# Fitting a nanobody to an acylphosphatase

The starting design is a 125-residue nanobody that sits against a helix and a neighboring strand of an acylphosphatase from Gammaproteobacteria.

Target: MTKRTIRVRVSGHVQGVGYREFVRRHAERWGLTGHAINQDDGAVEVIACGEATAIAELIDLLWEGPPAADVIEVSVEEATLIAPASFTTS

Starting binder: QVQLVETGGGLVQTGGSLRLSCKASGRIDNIYGMGWFRQAPGKERDFVAKIKWSGGSPTYADSVKGRFTISRDNASNMVYLLMNNLKPEDTAVYYCAALVAQPASPGTTTFKIYWGQGTQVTVSS

Predicted starting complex, target first:
């Protein structure tokens, strides 16, 4: 019963291209909770909590992105935040 | 600094096959995965296929599943894309990409994406 929480910053052309919904859809399929939030500087912040294997799949997904996204950098930090009950976007 | 060099592009008839190769060199100690993207004239660069360096199943775009196969040789830092049953819509510049872990502050891992120069694939009808 080991959960991980990560905080991820994704930079590149990642806003306005369906990136947050792309992340949310896959996160739900893998049982992850958290959120994907557009940042003022054009990046997307992803908070994800769940099983270590699901977290690894999410990280691998983040550099792919949906069509039209152009991911430049993915920064992953371990976090200790309390996990939300679901995965949301805003 | 990571350098990626693609080879294997060219002109092929519809239904034909090509095999692309990509060699990674430079500061390659921490390759997390490699993959292929493509860009047709006037279009966005699209994902084609990727593979994790540690193992696991490759990932493919729906448009190429069953026709393309990605494979890797970790010892030589090579990734390959075998493209079968090529169609005119596969015409594009194909780019190799590598996801590489970069040194970062304690508790943080940054993955940076490096790109090759691209190799042209042209599928004639």

Numbering is sequential along each chain, not by an antibody scheme. The binder's CDR3 loop pairs backbone to backbone with the target strand from Ile72 to Glu78, while its CDR2 lysines meet the target helix at Glu57, Asp60 and Glu64. Every structure and effect here comes from a computed prediction of the interface, not a measurement. All swaps are in the binder, and the starting design is the first lead.

## The helix and the strand

Problem: Lys50 forms salt bridges with target Asp60 and Glu64, and Phe111 rests on target Ile59, Val74 and Val76. Good or bad for binding: lysine 50 to glutamate with phenylalanine 111 to leucine?

Solution: Very bad, by prediction. No reliable bound arrangement emerges. Charge repulsion is a likely cause, though the smaller leucine may contribute.

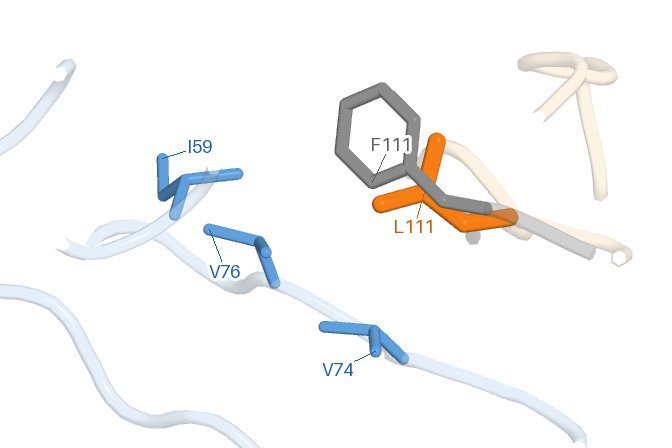
Phenylalanine 111 to leucine, overlaid on the earlier pose, by target Ile59, Val74 and Val76 (old side chain gray, new orange, target blue). The close-ups each come from a single predicted structure, whose polar contacts are dashed; the text follows the consensus of the predictions, so the two can differ.

Problem: Gly33 grazes target Trp63, and Lys112 grazes target Ile72 and Glu73. What do glycine 33 to leucine and lysine 112 to arginine do to binding?

Solution: They strengthen predicted binding, and this becomes the current lead. Leu33 lies against target Asp60 and Trp63, Arg112 forms a salt bridge with target Glu73, and binder Tyr32 gains a hydrogen bond to target Asp60. Better filling and charge pairing may both help.

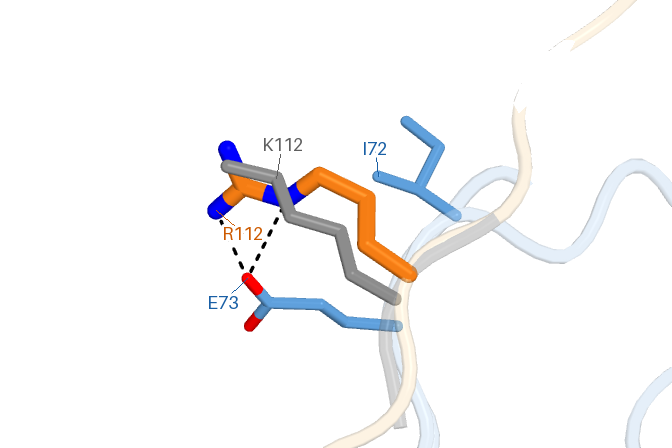
Lysine 112 to arginine, by target Ile72 and Glu73.

Problem: Tyr32 and Arg112 hold target Asp60 and Glu73, respectively. With tyrosine 32 to glutamate and arginine 112 to tyrosine, would binding suffer?

Solution: Yes, predicted binding suffers greatly. Glu32 sits near target Asp60, probably repelling it, and Tyr112 replaces the salt bridge with a hydrogen bond.

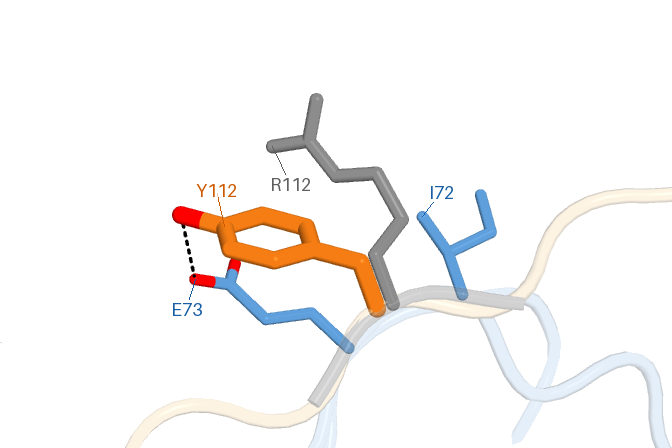
Arginine 112 to tyrosine, by target Ile72 and Glu73.

Problem: Lys52 pairs with target Asp60, and Thr110 touches target Glu73 and hydrogen-bonds to target Ser75. Stronger, weaker or unchanged: lysine 52 to arginine with threonine 110 to valine?

Solution: A stronger predicted binder, and both swaps carry forward. Arg52 keeps the salt bridge, while Val110 nestles against target Glu73 and Ser75 without the hydrogen bond. These contacts do not clearly explain the gain.

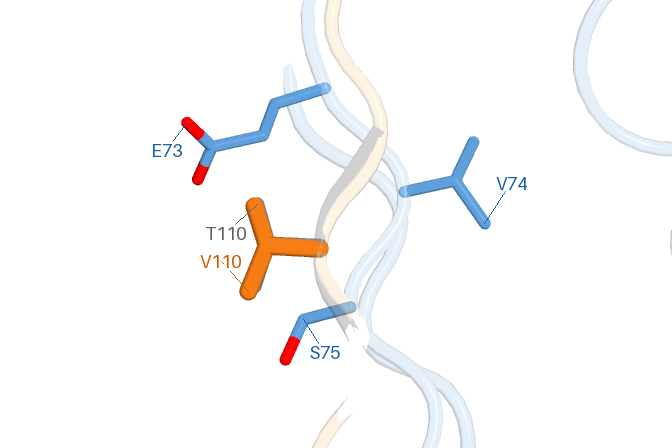
Threonine 110 to valine, by target Glu73, Val74 and Ser75.

Problem: Thr108 skims target Ser75 to Glu77, and Phe111 pairs backbones with target Val74. How do threonine 108 to methionine and phenylalanine 111 to asparagine alter the interaction?

Solution: The modelled interaction is sharply diminished, and the binder's placement becomes uncertain. Polar asparagine plausibly suits the greasy patch around target Val74 poorly.

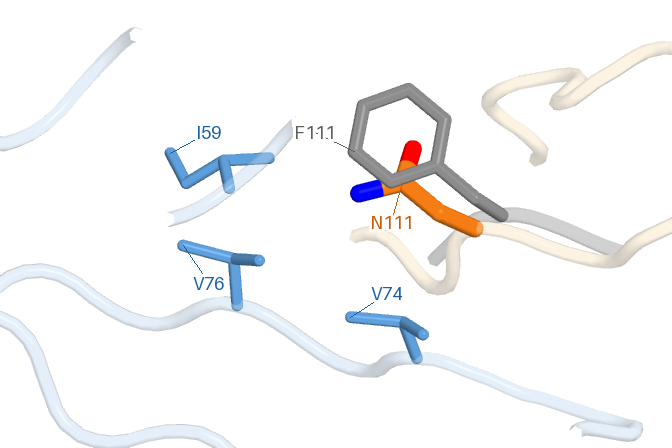
Phenylalanine 111 to asparagine, by target Ile59, Val74 and Val76.

Problem: Lys50 and Arg52 pair with target Glu64 and Asp60, and Ile113 rests on target Trp63 and Val71. Does a variant with lysine 50 to leucine, arginine 52 to tyrosine and isoleucine 113 to valine at least match the current lead?

Solution: No, it is predicted to fall far short. No trustworthy complex results, perhaps because the acidic helix loses its positive partners.

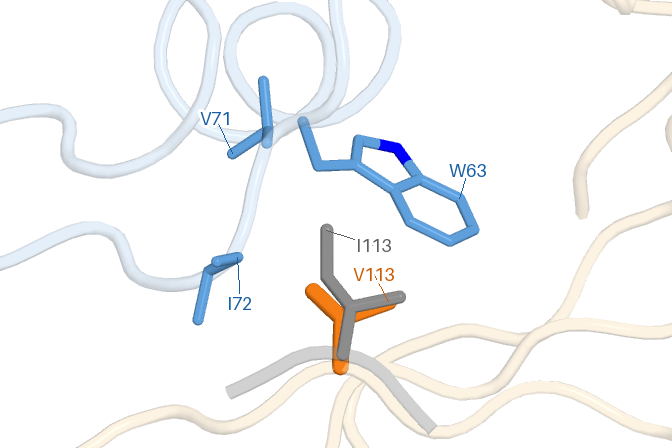
Isoleucine 113 to valine, overlaid on the earlier pose, by target Trp63, Val71 and Ile72.

Problem: Ala97 touches target Trp63, Phe111 pairs backbones with target Val74, and Arg112 bridges to target Glu73. Good or bad: alanine 97 to serine, phenylalanine 111 to isoleucine and arginine 112 to asparagine?

Solution: Very bad for predicted binding. The binder cannot be placed with confidence; losing the ring, the charge or both could be responsible.

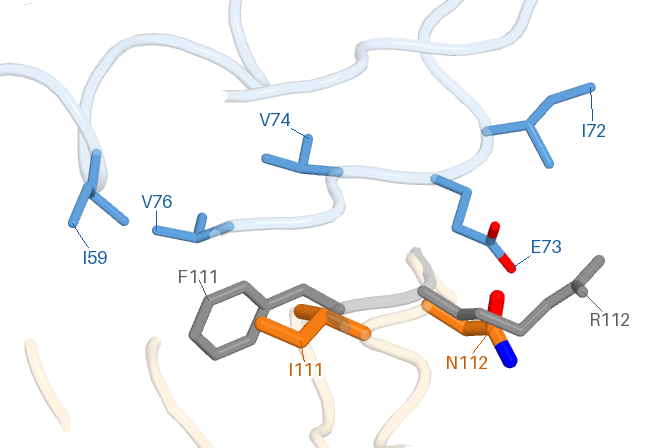
Phenylalanine 111 to isoleucine and arginine 112 to asparagine, overlaid on the earlier pose, by target Ile59, Glu73 and Val74.

Problem: Lys50 bonds to target Glu64 and the backbone of target Asp60, while Thr108 skims the strand. What do lysine 50 to tyrosine and threonine 108 to valine do?

Solution: They greatly weaken predicted binding. Tyr50 leans on target Asp60 and Trp63, and Val108 on target Glu77, but such packing apparently cannot replace lysine's salt bridge and hydrogen bond.

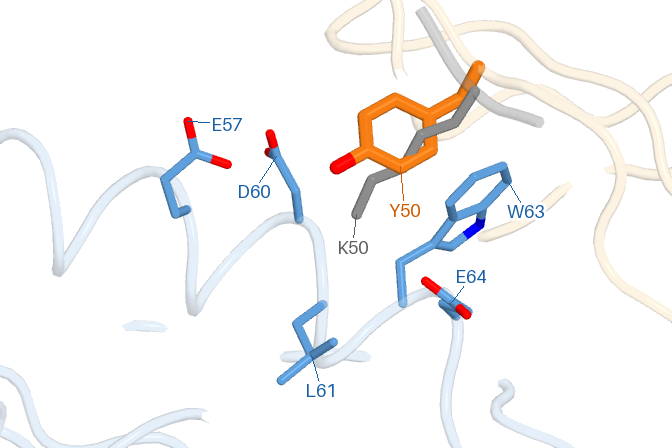
Lysine 50 to tyrosine, by target Asp60, Trp63 and Glu64.

## Around target Trp63

Problem: Leu99 rests on target Trp63. Would binding suffer from leucine 99 to isoleucine?

Solution: No, predicted binding improves, making this the current lead. Ile99 still meets target Trp63, which binder Phe111 now reaches and binder Leu33 and Phe37 leave. This step isolates one swap, whose different branching seems to rearrange nearby packing.

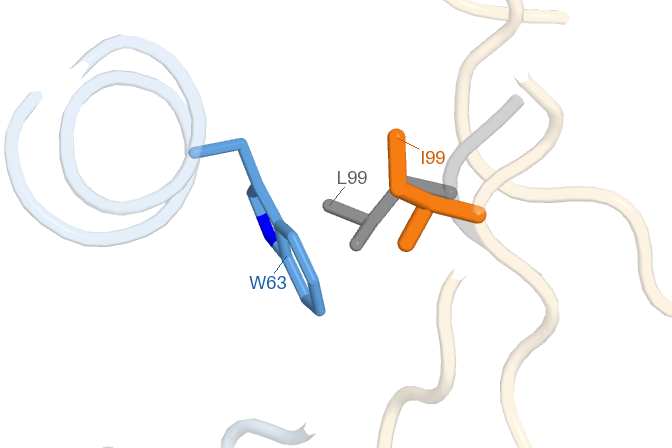
Leucine 99 to isoleucine, by target Trp63.

Problem: Gly107 pairs backbones with target Glu78; Ile113 does so with target Ile72 and touches target Trp63. Stronger, weaker or unchanged: glycine 107 to isoleucine with isoleucine 113 to tyrosine?

Solution: A much weaker predicted binder. Ile107 keeps its backbone bond, but Tyr113 loses its hold on target Ile72, suggesting that the bulky ring disturbs strand pairing.

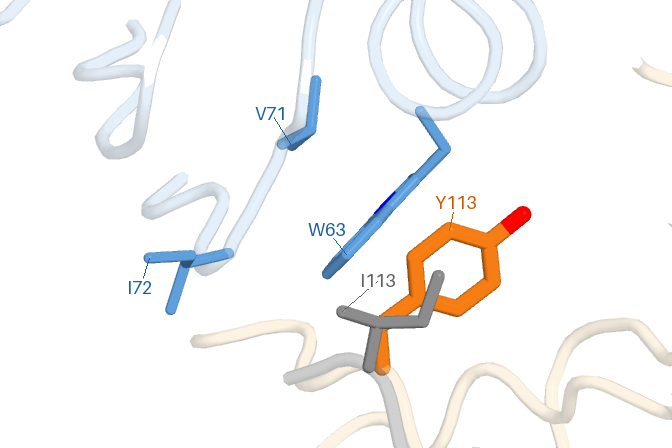
Isoleucine 113 to tyrosine, by target Trp63, Val71 and Ile72.

Problem: Ile99 and Phe111 touch target Trp63, and Gly107 pairs with target Glu78. How do isoleucine 99 to glycine, glycine 107 to leucine and phenylalanine 111 to lysine alter the interaction?

Solution: The computed interaction is greatly diminished. Backbone pairing survives, but Gly99 hardly reaches target Trp63, and Lys111 brings a charge against target Ile59 and Val74. Both are probably costly on a hydrophobic surface.

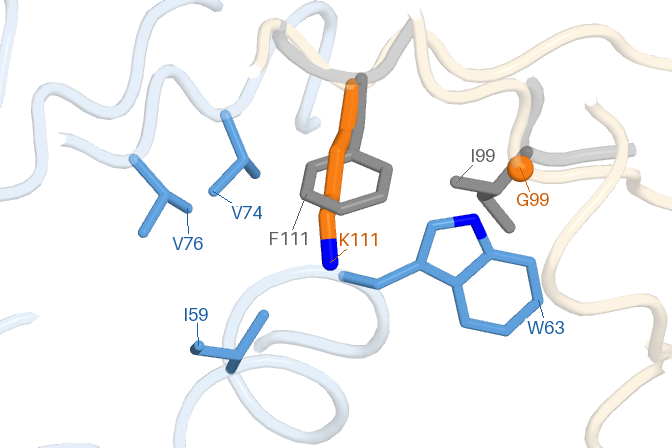
Phenylalanine 111 to lysine and isoleucine 99 to glycine, by target Ile59, Trp63 and Val74.

Problem: Ile28 has no lasting target contact, Ile99 touches target Trp63, and Gly107 pairs with target Glu78. Do isoleucine 28 to threonine, isoleucine 99 to methionine and glycine 107 to arginine together at least match the current lead?

Solution: Yes, they surpass it in prediction, and all carry forward. Met99 reaches target Val74 as well as Trp63, and Arg107 adds a hydrogen bond to the backbone of target Glu78. Fuller packing may help, but no swap can be credited alone.

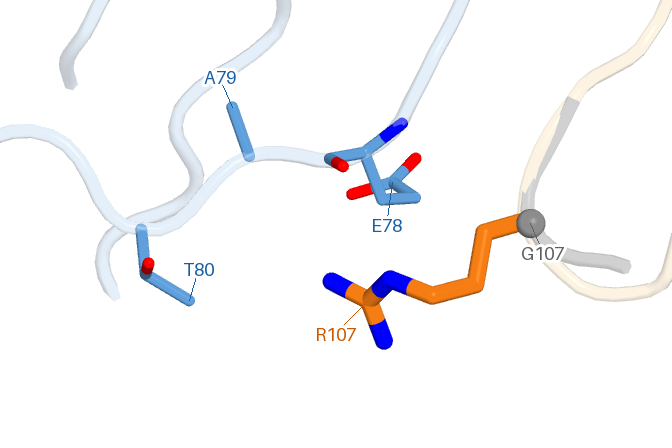
Glycine 107 to arginine, by target Glu78, Ala79 and Thr80.

## The strand from target Glu73 to Glu78

Problem: Leu33 lies on target Asp60 and Trp63, Gly35 grazes that tryptophan, and Val110 touches target Glu73. Good or bad: leucine 33 to asparagine, glycine 35 to valine and valine 110 to methionine?

Solution: Very bad, as modelled. With no dependable bound structure, lost packing and crowding are only guesses at the cause.

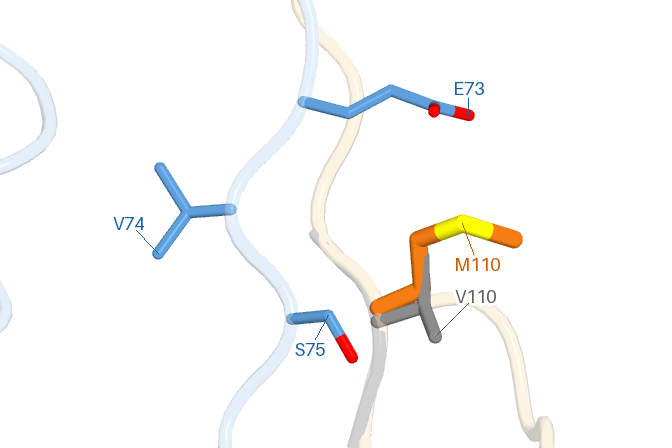
Valine 110 to methionine, by target Glu73, Val74 and Ser75.

Problem: Arg107 bonds to target Glu78, and Thr108 skims target Ser75 to Glu77. What do arginine 107 to lysine and threonine 108 to glutamine do?

Solution: Nothing notable; predicted binding holds steady and the current lead stays. Lys107 keeps only the backbone pairing, while Gln108 hydrogen-bonds to target Ser75. These changes may be minor or may cancel.

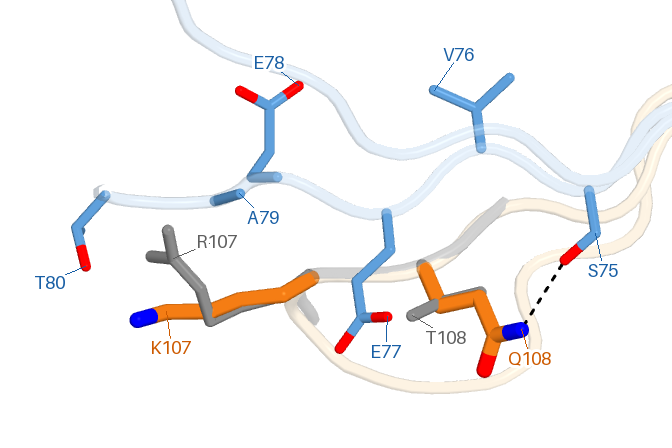
Arginine 107 to lysine and threonine 108 to glutamine, by target Ser75 to Thr80.

Problem: Arg107 holds target Glu78, Thr108 brushes the strand, and Arg112 bridges to target Glu73. Would binding suffer from arginine 107 to histidine, threonine 108 to tryptophan and arginine 112 to valine?

Solution: Yes, it is expected to suffer. Trp108 spreads over target Ser75 to Glu77, but His107 and Val112 scarcely reach the target. The lost bonds likely outweigh the added packing.

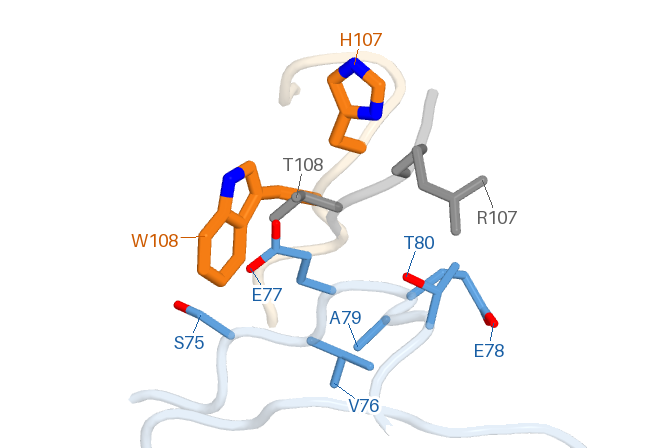
Threonine 108 to tryptophan and arginine 107 to histidine, by target Ser75 to Thr80.

Problem: Leu33 lies on target Asp60 and Trp63, Ala98 grazes that tryptophan, and Val110 touches target Glu73. Stronger, weaker or unchanged: leucine 33 to isoleucine, alanine 98 to tryptophan and valine 110 to glutamate?

Solution: Much weaker, by prediction. Ile33 and Trp98 make similar contacts to before, but Glu110 sits near target Glu73, so repulsion is the likeliest explanation.

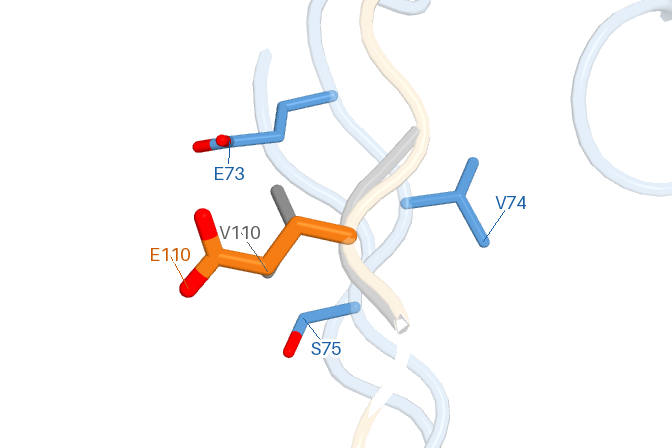
Valine 110 to glutamate, by target Glu73, Val74 and Ser75.

Problem: Arg107 bonds to the backbone of target Glu78 through both its own backbone and its side chain. How does arginine 107 to tyrosine alter the interaction?

Solution: The predicted interaction is essentially unaltered, and the current lead stays. Tyr107 keeps just the backbone pairing, so arginine's extra bond appears dispensable.

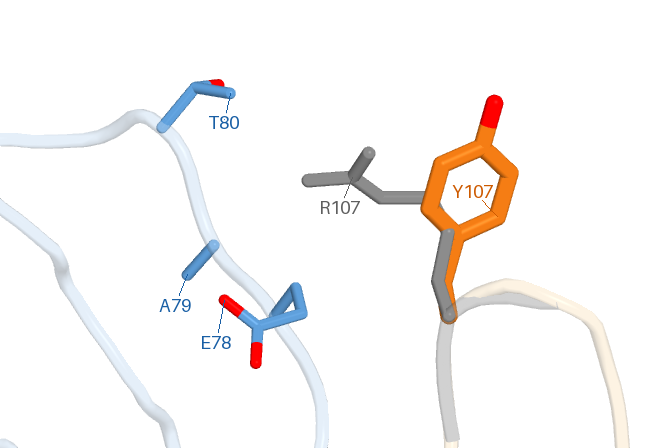
Arginine 107 to tyrosine, by target Glu78, Ala79 and Thr80.

## The whole interface

The best design carries Thr28, Leu33, Arg52, Met99, Arg107, Val110 and Arg112. Its interface is confidently modelled, and it is predicted to bind far better than the start.

Final binder: QVQLVETGGGLVQTGGSLRLSCKASGRTDNIYLMGWFRQAPGKERDFVAKIRWSGGSPTYADSVKGRFTISRDNASNMVYLLMNNLKPEDTAVYYCAAMVAQPASPRTTVFRIYWGQGTQVTVSS

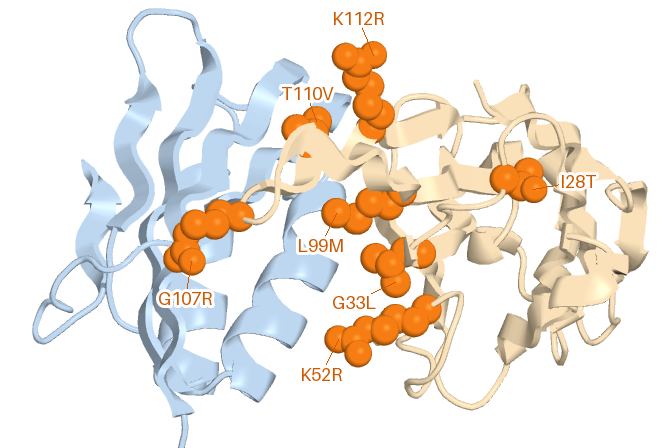
The final complex, with target pale blue, binder pale orange and side chains that differ from the start as orange spheres.

Most steps combine swaps, so lessons about single positions are inferences. The predictions favor positive side chains facing the target's acids: binder Lys50 at target Glu64, Arg52 at target Asp60 and Arg112 at target Glu73, with binder Tyr32 also hydrogen-bonding to target Asp60. They favor hydrophobic cover for target Trp63 and the nearby valines and isoleucines, supplied by binder Leu33, Met99, Phe111 and Ile113. They also favor intact backbone pairing through binder positions 107, 109, 111 and 113, with some freedom of side chain at 107.

They disfavor acidic residues at binder positions 32, 50 and 110, glycine at 99 and tyrosine at 113. Every variant that gives up the binder's Lys50, Phe111 or Arg112 is predicted to bind less well.